The target is a plasmid stabilization protein from Caulobacter, or possibly one domain of it. The binding site is a mostly helical surface that mixes hydrophobic and charged side chains, and the binder is a nanobody.

Target sequence: MRVRLAATARRDVLRLADFLQERNPAAAKRAMDAIEAGLLSLSEMAERGYRARLGSMRQLFVPFGRAGYVMQYLVDEGEVVVLRIIHALEDR

Starting binder: QVQLQESGGGLVQAGGSLRLSCAASGSKISDNPVTWYRQAPGKQREWVATMFKSGVTLYASSVEGRFTLSRDNAKNTVYLQMNSLKPEDTAVYYCNLLTEEGVYWGQGTQVTVSS

Modelled complex:
């Protein structure tokens, strides 16, 4: 089962990278690793026969440092579509 | 110490193909995200595609379906296969490597797509 990023989520990743990579490469690297881990987790859940209803919005929290990222996603015809990647809690 | 070298650019007619290479030394592409950007004269640098350390790839909507990332970890090299090229793909293409120590850029390779 396939995981993909909607245009909005791709822009979220780029905004994160653009903000951090020159200013704090270590933080940017860890953030990108966390995002990757979240994407792989969603792929794994899809492989296990994930049962979300079509069109229902769901969230995955990806821990990172003191807070993390929230991935907003939906399931569409056996595909997981990530809509947003948002810095969670107090760090934003 | 970390160095990146892009190659494979050139002049091609619309509809044609090119394969760009980004060869790294001093750090492993298998441990770090590698990103391609492009910049046309007088325009802001534009994100094109990213390969994560696991091999997961992301593409800008303007190139998705036409461009494909791949890599050869033994050669420490990331490739960007560019198919169905359009004049608007004309730019200098840069790769970068994002590590915990820093972000590193290559010198760029020119891609020119004629109509």
């Amino acid at each position: 089962m396939r995981v993909r990023l909607a245009a909005t989520a791709r822009r979220d990743v780029l905004r994160l990278a653009d903000f951090l990579q020159e200013r704090n490469p270590a933080a940017a690297k860890r953030a990108m690793d966390a995002i990757e881990a979240g994407l792989l987790s969603l792929s794994e859940m899809a492989e296990r026969g994930y049962r979300a209803r079509l069109g229902s919005m769901r969230q995955l929290f990806v821990p990172f440092g003191r807070a993390g990222y929230v991935m907003q996603y939906l399931v569409d015809e056996g595909e997981v579509v990530v809509l947003r990647i948002i810095h969670a809690l107090e760090d934003r | 110490q970390v160095q990146l070298q892009e190659s494979g650019g050139g002049l091609v007619q619309a509809g044609g193909s090119l394969r760009l290479s980004c060869a790294a030394s001093g750090s492993k592409i298998s441990d770090n995200p590698v990103t391609w950007y492009r910049q046309a004269p007088g325009k802001q640098r534009e994100w094109v595609a990213t390969m994560f350390k696991s091999g997961v790839t992301l593409y800008a909507s303007s190139v998705e379906g036409r461009f494909t990332l791949s890599r050869d970890n033994a050669k420490n090299t990331v490739y960007l296969q560019m198919n169905s090229l359009k004049p608007e793909d004309t730019a200098v293409y840069y790769c970068n490597l994002l590590t915990e120590e820093g972000v590193y850029w290559g010198q760029g390779t020119q891609v020119t797509v004629s109509s």

All structures and binding outcomes here are computed predictions, and none is measured in an assay. Numbering runs sequentially along each chain, without an antibody scheme. Each candidate is built from and compared with the reference, the best design so far. Changed residues are the binder's, and the residues they touch are the target's.

## Candidate 1

Problem: Pro33 in CDR1 rests against target Lys29. Is Pro33 to Trp likely to gain or lose affinity?

Solution: It is predicted to lose affinity. Tryptophan reaches Val13 and Met32 and hydrogen-bonds to Asp33, but binder Phe52 leaves Met32 and binder Asn96 loses its hydrogen bond to Gln21. The bulky ring probably unsettles its neighbours.

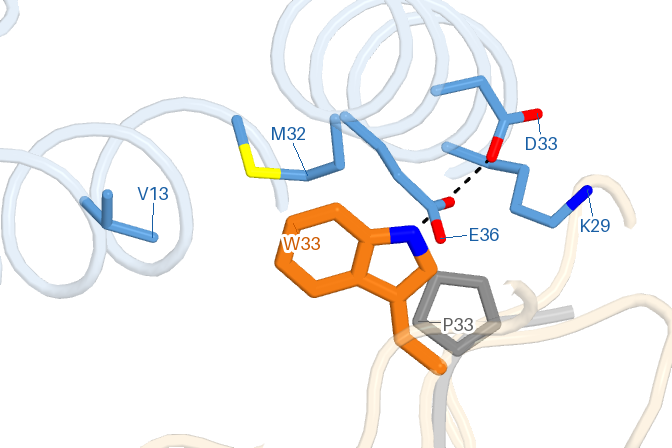
Pro33 to Trp near Val13, Lys29, Met32 and Asp33, with the old side chain gray, the new one orange and target residues blue. These views use one predicted model apiece and draw its polar contacts as dashes; the text counts only contacts that most of the models share.

## Candidate 2

Problem: Asp31 in CDR1 makes a backbone hydrogen bond to target Lys29. Does Asp31 to Gln favour or disfavour complex formation?

Solution: Neither, as modelled. The bond persists, presumably because it does not depend on this side chain.

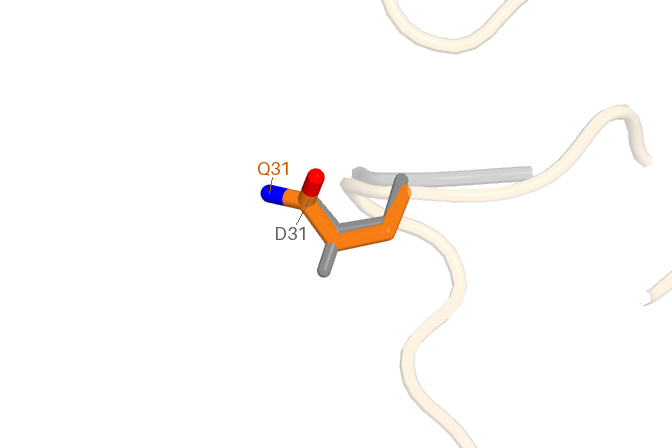
Asp31 to Gln, with no target residue close enough to draw.

## Candidate 3

Problem: Leu58 in CDR2 contacts target Leu5 and Val13. Would Leu58 to Ile strengthen binding?

Solution: No, predicted binding stays about the same. Isoleucine, equally large and hydrophobic, covers the same residues.

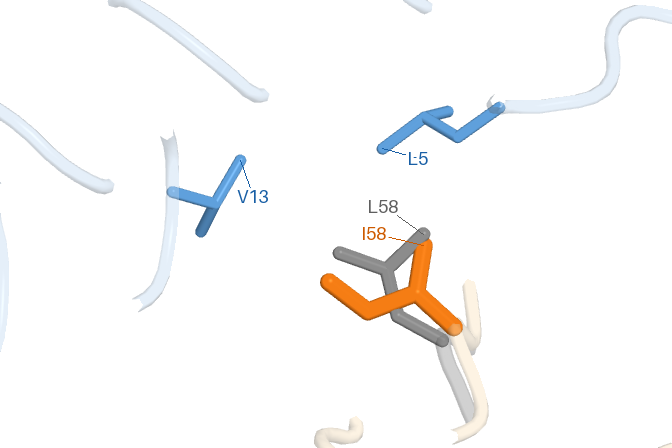
Leu58 to Ile beside target Leu5 and Val13.

## Candidate 4

Problem: In CDR2, Phe52 lies against target Met32 and Glu36, and Ser54 hydrogen-bonds to Glu36. Is binding preserved with Phe52 to Asn plus Ser54 to Val?

Solution: No, predicted binding falls sharply, and no reliable complex emerges. Losing either the ring or the hydroxyl could be responsible.

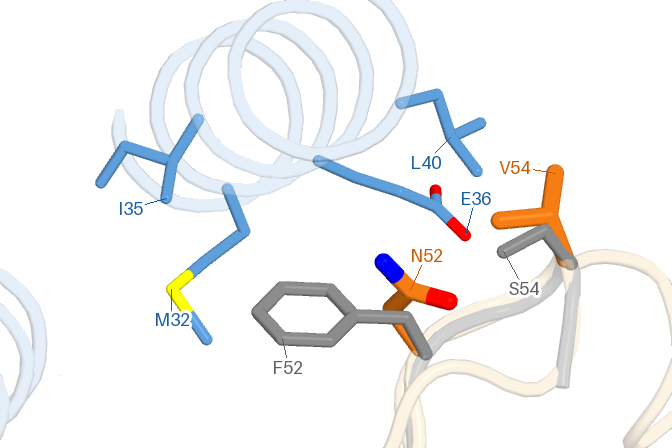
Phe52 to Asn and Ser54 to Val, laid onto the reference pose near target Met32, Ile35, Glu36 and Leu40.

## Candidate 5

Problem: Phe52 touches target Met32 and Glu36, while Tyr59 in CDR2 makes a backbone hydrogen bond to Arg10. Is Phe52 to Pro with Tyr59 to His likely to gain or lose affinity?

Solution: A large loss is predicted, with the binder's placement uncertain. Proline removes the aromatic ring and may distort the loop, though the two changes cannot be separated.

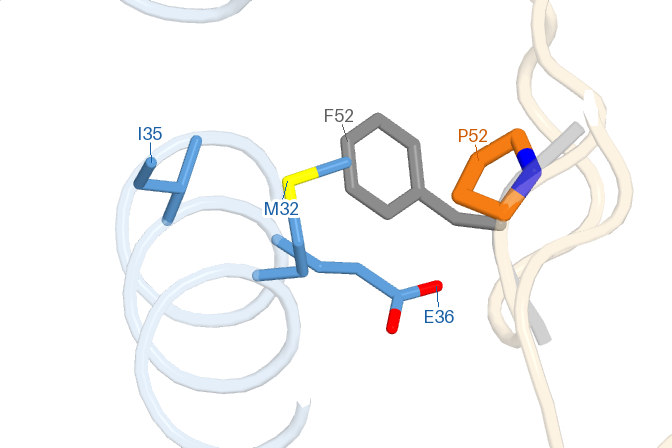
Phe52 to Pro, laid onto the reference pose near target Met32, Ile35 and Glu36.

## Candidate 6

Problem: The Phe52 ring meets target Met32 and Glu36. Does Phe52 to Tyr favour or disfavour the complex?

Solution: The complex is predicted to be disfavoured. Tyrosine keeps Glu36 but loses Met32, suggesting that a hydroxyl fits poorly in this largely hydrophobic spot.

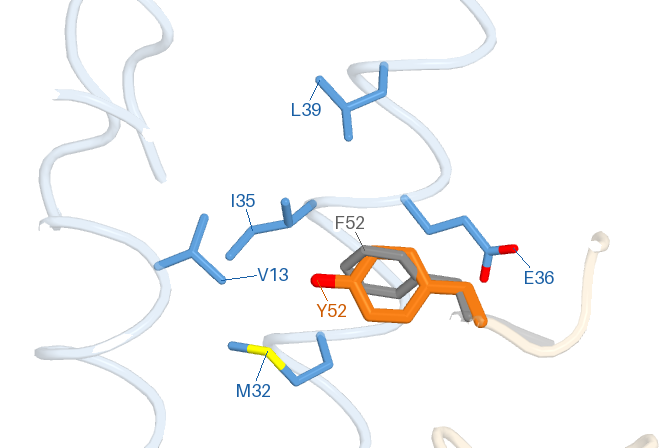
Phe52 to Tyr among target Val13, Met32, Ile35, Glu36 and Leu39.

## Candidate 7

Problem: Ser54 hydrogen-bonds to target Glu36 through both side chain and backbone. Would Ser54 to Arg strengthen binding?

Solution: Yes, predicted binding gets stronger, and this becomes the reference. Arginine gives up the side-chain bond but lies along Glu36 and Leu40, while binder Gly55 and Val56 gain backbone hydrogen bonds to Glu36. The loop probably seats more snugly, and positive charge may suit this acidic neighbour even without a salt bridge.

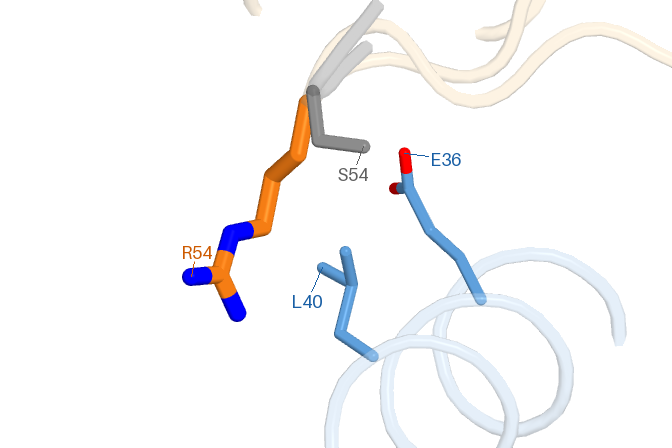
Ser54 to Arg beside target Glu36 and Leu40.

## Candidate 8

Problem: Leu58 covers target Leu5 and Val13. Is binding preserved with Leu58 to Phe?

Solution: Yes, predicted binding is essentially preserved. The ring also reaches Arg10, without a clear benefit, so the reference keeps leucine.

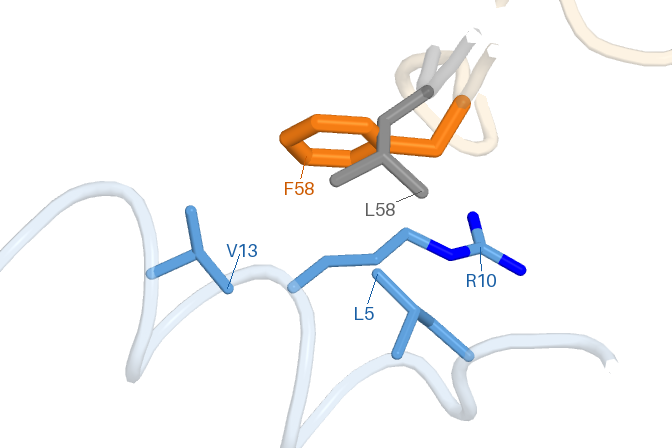
Leu58 to Phe beside target Leu5, Arg10 and Val13.

## Candidate 9

Problem: Leu98 in CDR3 sits against target Gln21, Pro25, Ala28 and Lys29. Is Leu98 to Arg likely to gain or lose affinity?

Solution: It is predicted to gain affinity and becomes the reference. Arginine forms a salt bridge with Asp18, hydrogen-bonds to Gln21 and reaches Met32, while binder Glu100 gains a backbone bond to Ala26. Its long chain and charged tip apparently suit this mixed surface, outweighing hydrogen bonds lost by binder Tyr37 and Trp105.

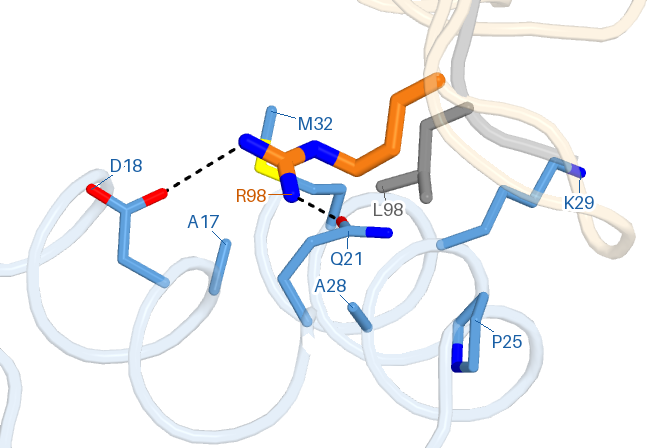
Leu98 to Arg among target Asp18, Gln21, Ala28, Lys29 and Met32.

## Candidate 10

Problem: Gly55 in CDR2 makes a backbone hydrogen bond to target Glu36. Does Gly55 to Ser favour or disfavour the complex?

Solution: Neither, by prediction. The bond survives, so the loop seems to have room for a small side chain.

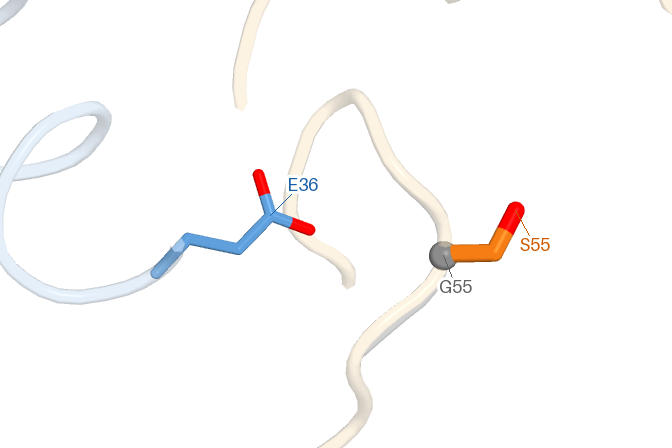
Gly55 to Ser beside target Glu36.

## Candidate 11

Problem: Glu100 in CDR3 touches target Ala26 and bonds to it backbone to backbone. Would Glu100 to Ser strengthen binding?

Solution: No, binding is expected to stay about the same. Serine keeps both interactions, suggesting that the acidic group adds little.

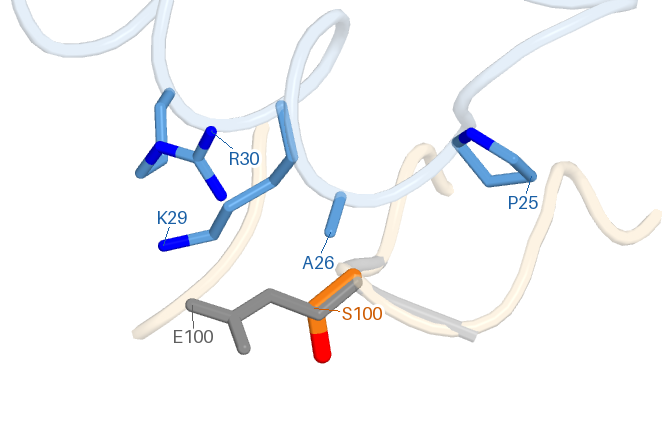
Glu100 to Ser near target Pro25, Ala26, Lys29 and Arg30.

## Candidate 12

Problem: Phe52 contacts target Met32 and Glu36, and Arg54 contacts Glu36 and Leu40. Is binding preserved with Phe52 to Val plus Arg54 to Asp?

Solution: No, predicted binding is greatly reduced, with no dependable binding position. Valine may underfill the ring's space and aspartate may repel Glu36, but their shares are unknown.

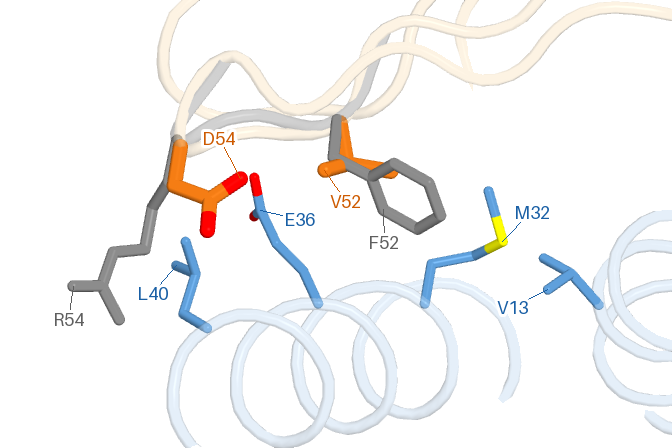
Phe52 to Val and Arg54 to Asp, laid onto the reference pose near target Val13, Met32, Glu36 and Leu40.

## Candidate 13

Problem: Glu100 meets target Ala26 through packing and a backbone bond. Is Glu100 to Tyr likely to gain or lose affinity?

Solution: Likely neither, as predicted affinity holds. Tyrosine keeps those interactions and touches Lys29, which binder Arg98 releases. The backbone again seems to matter more than the side chain.

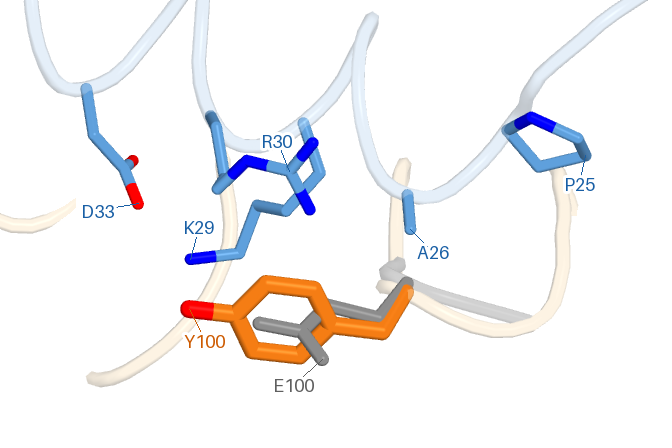
Glu100 to Tyr near target Ala26, Lys29, Arg30 and Asp33.

## Candidate 14

Problem: Leu58 touches target Leu5 and Val13, and the Tyr59 backbone bonds to Arg10. Does Leu58 to Phe with Tyr59 to Asp favour or disfavour the complex?

Solution: The complex is predicted to be favoured, and both changes enter the reference. Phe58 adds contact with Arg10, Asp59 keeps the backbone bond, and binder Phe52 gains Ile35 and Leu39. Phe58 alone was neutral on an earlier reference, so the gain may come from Asp59 or the combination. Aspartate could complement Arg10's charge, though no salt bridge appears between them.

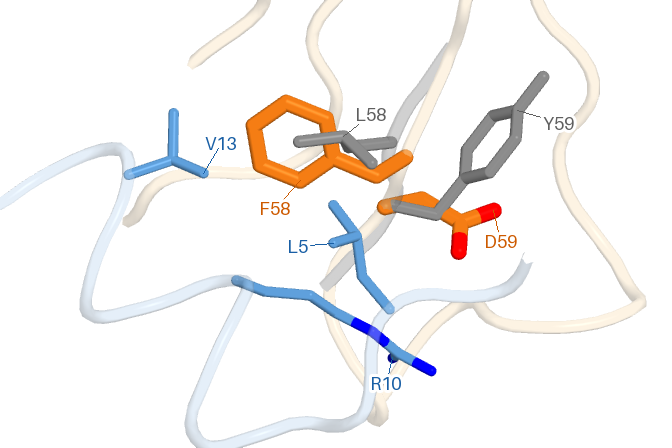
Leu58 to Phe and Tyr59 to Asp near target Leu5, Arg10 and Val13.

## Candidate 15

Problem: Lys53 in CDR2 forms a salt bridge with target Asp33 and a backbone bond to Glu36, and lies near positively charged Lys29. Would Lys53 to Ala strengthen binding?

Solution: No, predicted binding is about the same. Only the backbone bond remains. Losing the attraction to Asp33 may be offset by relief from Lys29's repulsion.

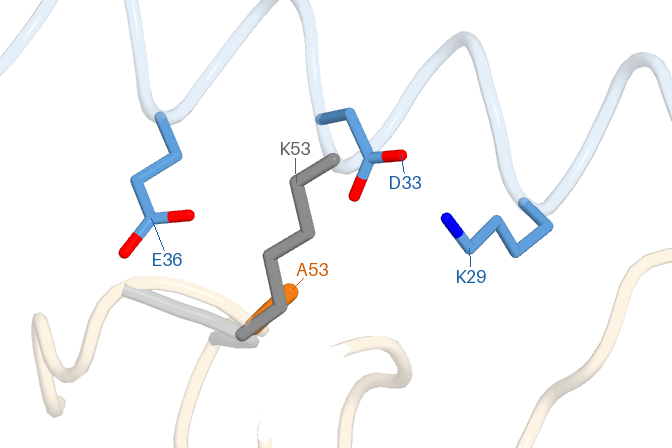
Lys53 to Ala near target Lys29, Asp33 and Glu36.

## Candidate 16

Problem: Phe58 covers target Leu5, Arg10 and Val13. Is binding preserved with Phe58 to Ser?

Solution: No, predicted binding is reduced. Serine only grazes Leu5 and Arg10, and binder Phe52 loses Ile35 and Leu39. This patch appears to need the hydrophobic bulk that leucine, isoleucine and phenylalanine share.

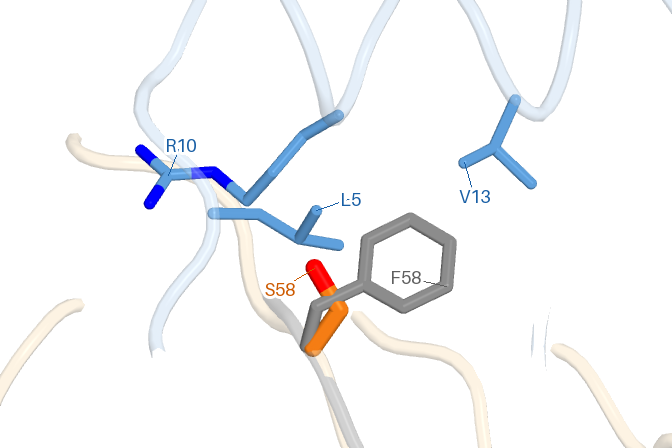
Phe58 to Ser near target Leu5, Arg10 and Val13.

## Candidate 17

Problem: Arg98 pairs with target Asp18 and hydrogen-bonds to Gln21, while Glu100 bonds to Ala26's backbone. Is Arg98 to His with Glu100 to Trp likely to gain or lose affinity?

Solution: It is predicted to lose much affinity. Both new rings touch the target, but all three polar links vanish, and binder Phe52 loses Val13, Ile35 and Leu39. Since position 100 tolerates serine and tyrosine, losing arginine is the likelier cause, though tryptophan may contribute.

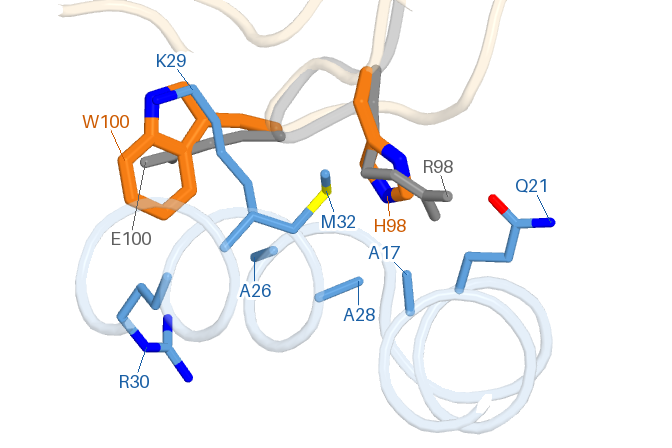
Arg98 to His and Glu100 to Trp near target Gln21, Ala26, Lys29, Arg30 and Met32.

## Candidate 18

Problem: Lys53 pairs with target Asp33 while sitting close to Lys29. Does Lys53 to Arg favour or disfavour the complex?

Solution: Neither, in the prediction. Arginine keeps the salt bridge, the like-charge neighbour and the backbone bond to Glu36, so the balance probably stays put.

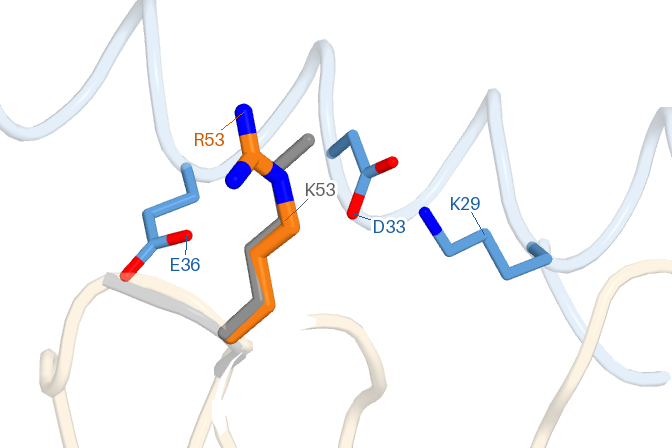
Lys53 to Arg near target Lys29, Asp33 and Glu36.

## Candidate 19

Problem: Thr50 in CDR2 lightly brushes target Leu14 and Met32. Would Thr50 to Arg strengthen binding?

Solution: No, predicted binding weakens greatly. Arginine makes only faint contacts, while binder Pro33 loses Lys29 and Met32 and binder Arg98 loses Lys29. A long, charged side chain facing this hydrophobic surface may push its neighbours out of place.

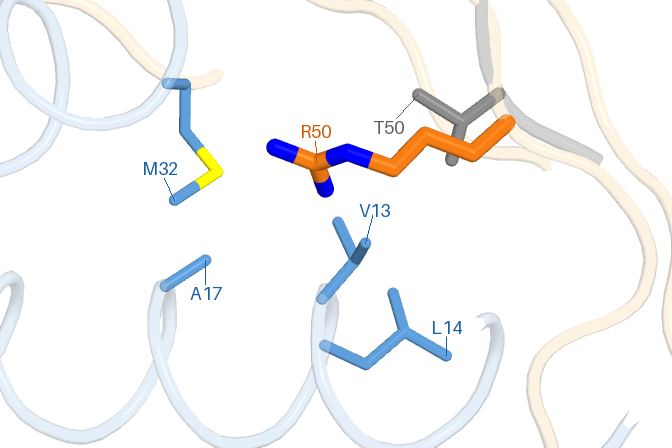
Thr50 to Arg near target Val13, Leu14, Ala17 and Met32.

## The resulting design

The best design is candidate 14, which carries Ser54 to Arg, Leu58 to Phe, Tyr59 to Asp and Leu98 to Arg. It is predicted to bind far better than the starting binder, with a confidently modelled interface.

Final binder: QVQLQESGGGLVQAGGSLRLSCAASGSKISDNPVTWYRQAPGKQREWVATMFKRGVTFDASSVEGRFTLSRDNAKNTVYLQMNSLKPEDTAVYYCNLRTEEGVYWGQGTQVTVSS

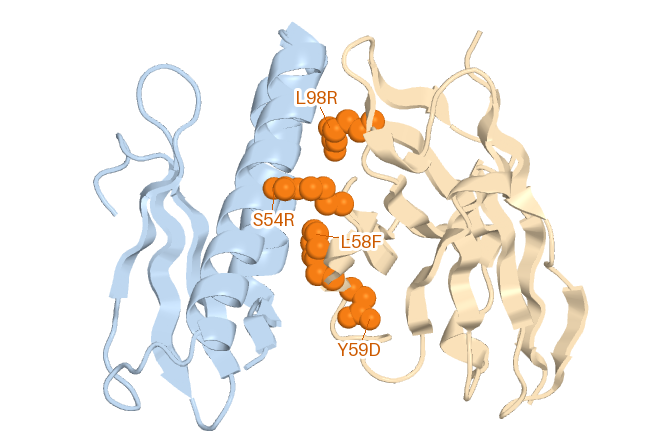
The whole final complex, with the target pale blue, the binder pale orange and side chains that differ from the start as orange spheres.

## What this target wants

The predictions favour hydrophobic packing from CDR2. Binder Phe52 covers target Val13, Met32, Ile35 and Leu39, and every candidate replacing it fares worse, although only tyrosine is tried alone. Binder position 58 needs a sizeable hydrophobic side chain over target Leu5 and Val13.

They also favour arginine at binder position 98, reaching target Asp18 and Gln21, and at 54, along target Glu36 and Leu40. Asp59 with Phe58 suits the area around target Arg10, which the binder's framework also holds through Trp47 and Glu64.

Binder positions 31, 53, 55 and 100 make backbone hydrogen bonds and accept each single change tried. The predictions argue against tryptophan at binder position 33, arginine at 50, serine at 58 and giving up Phe52.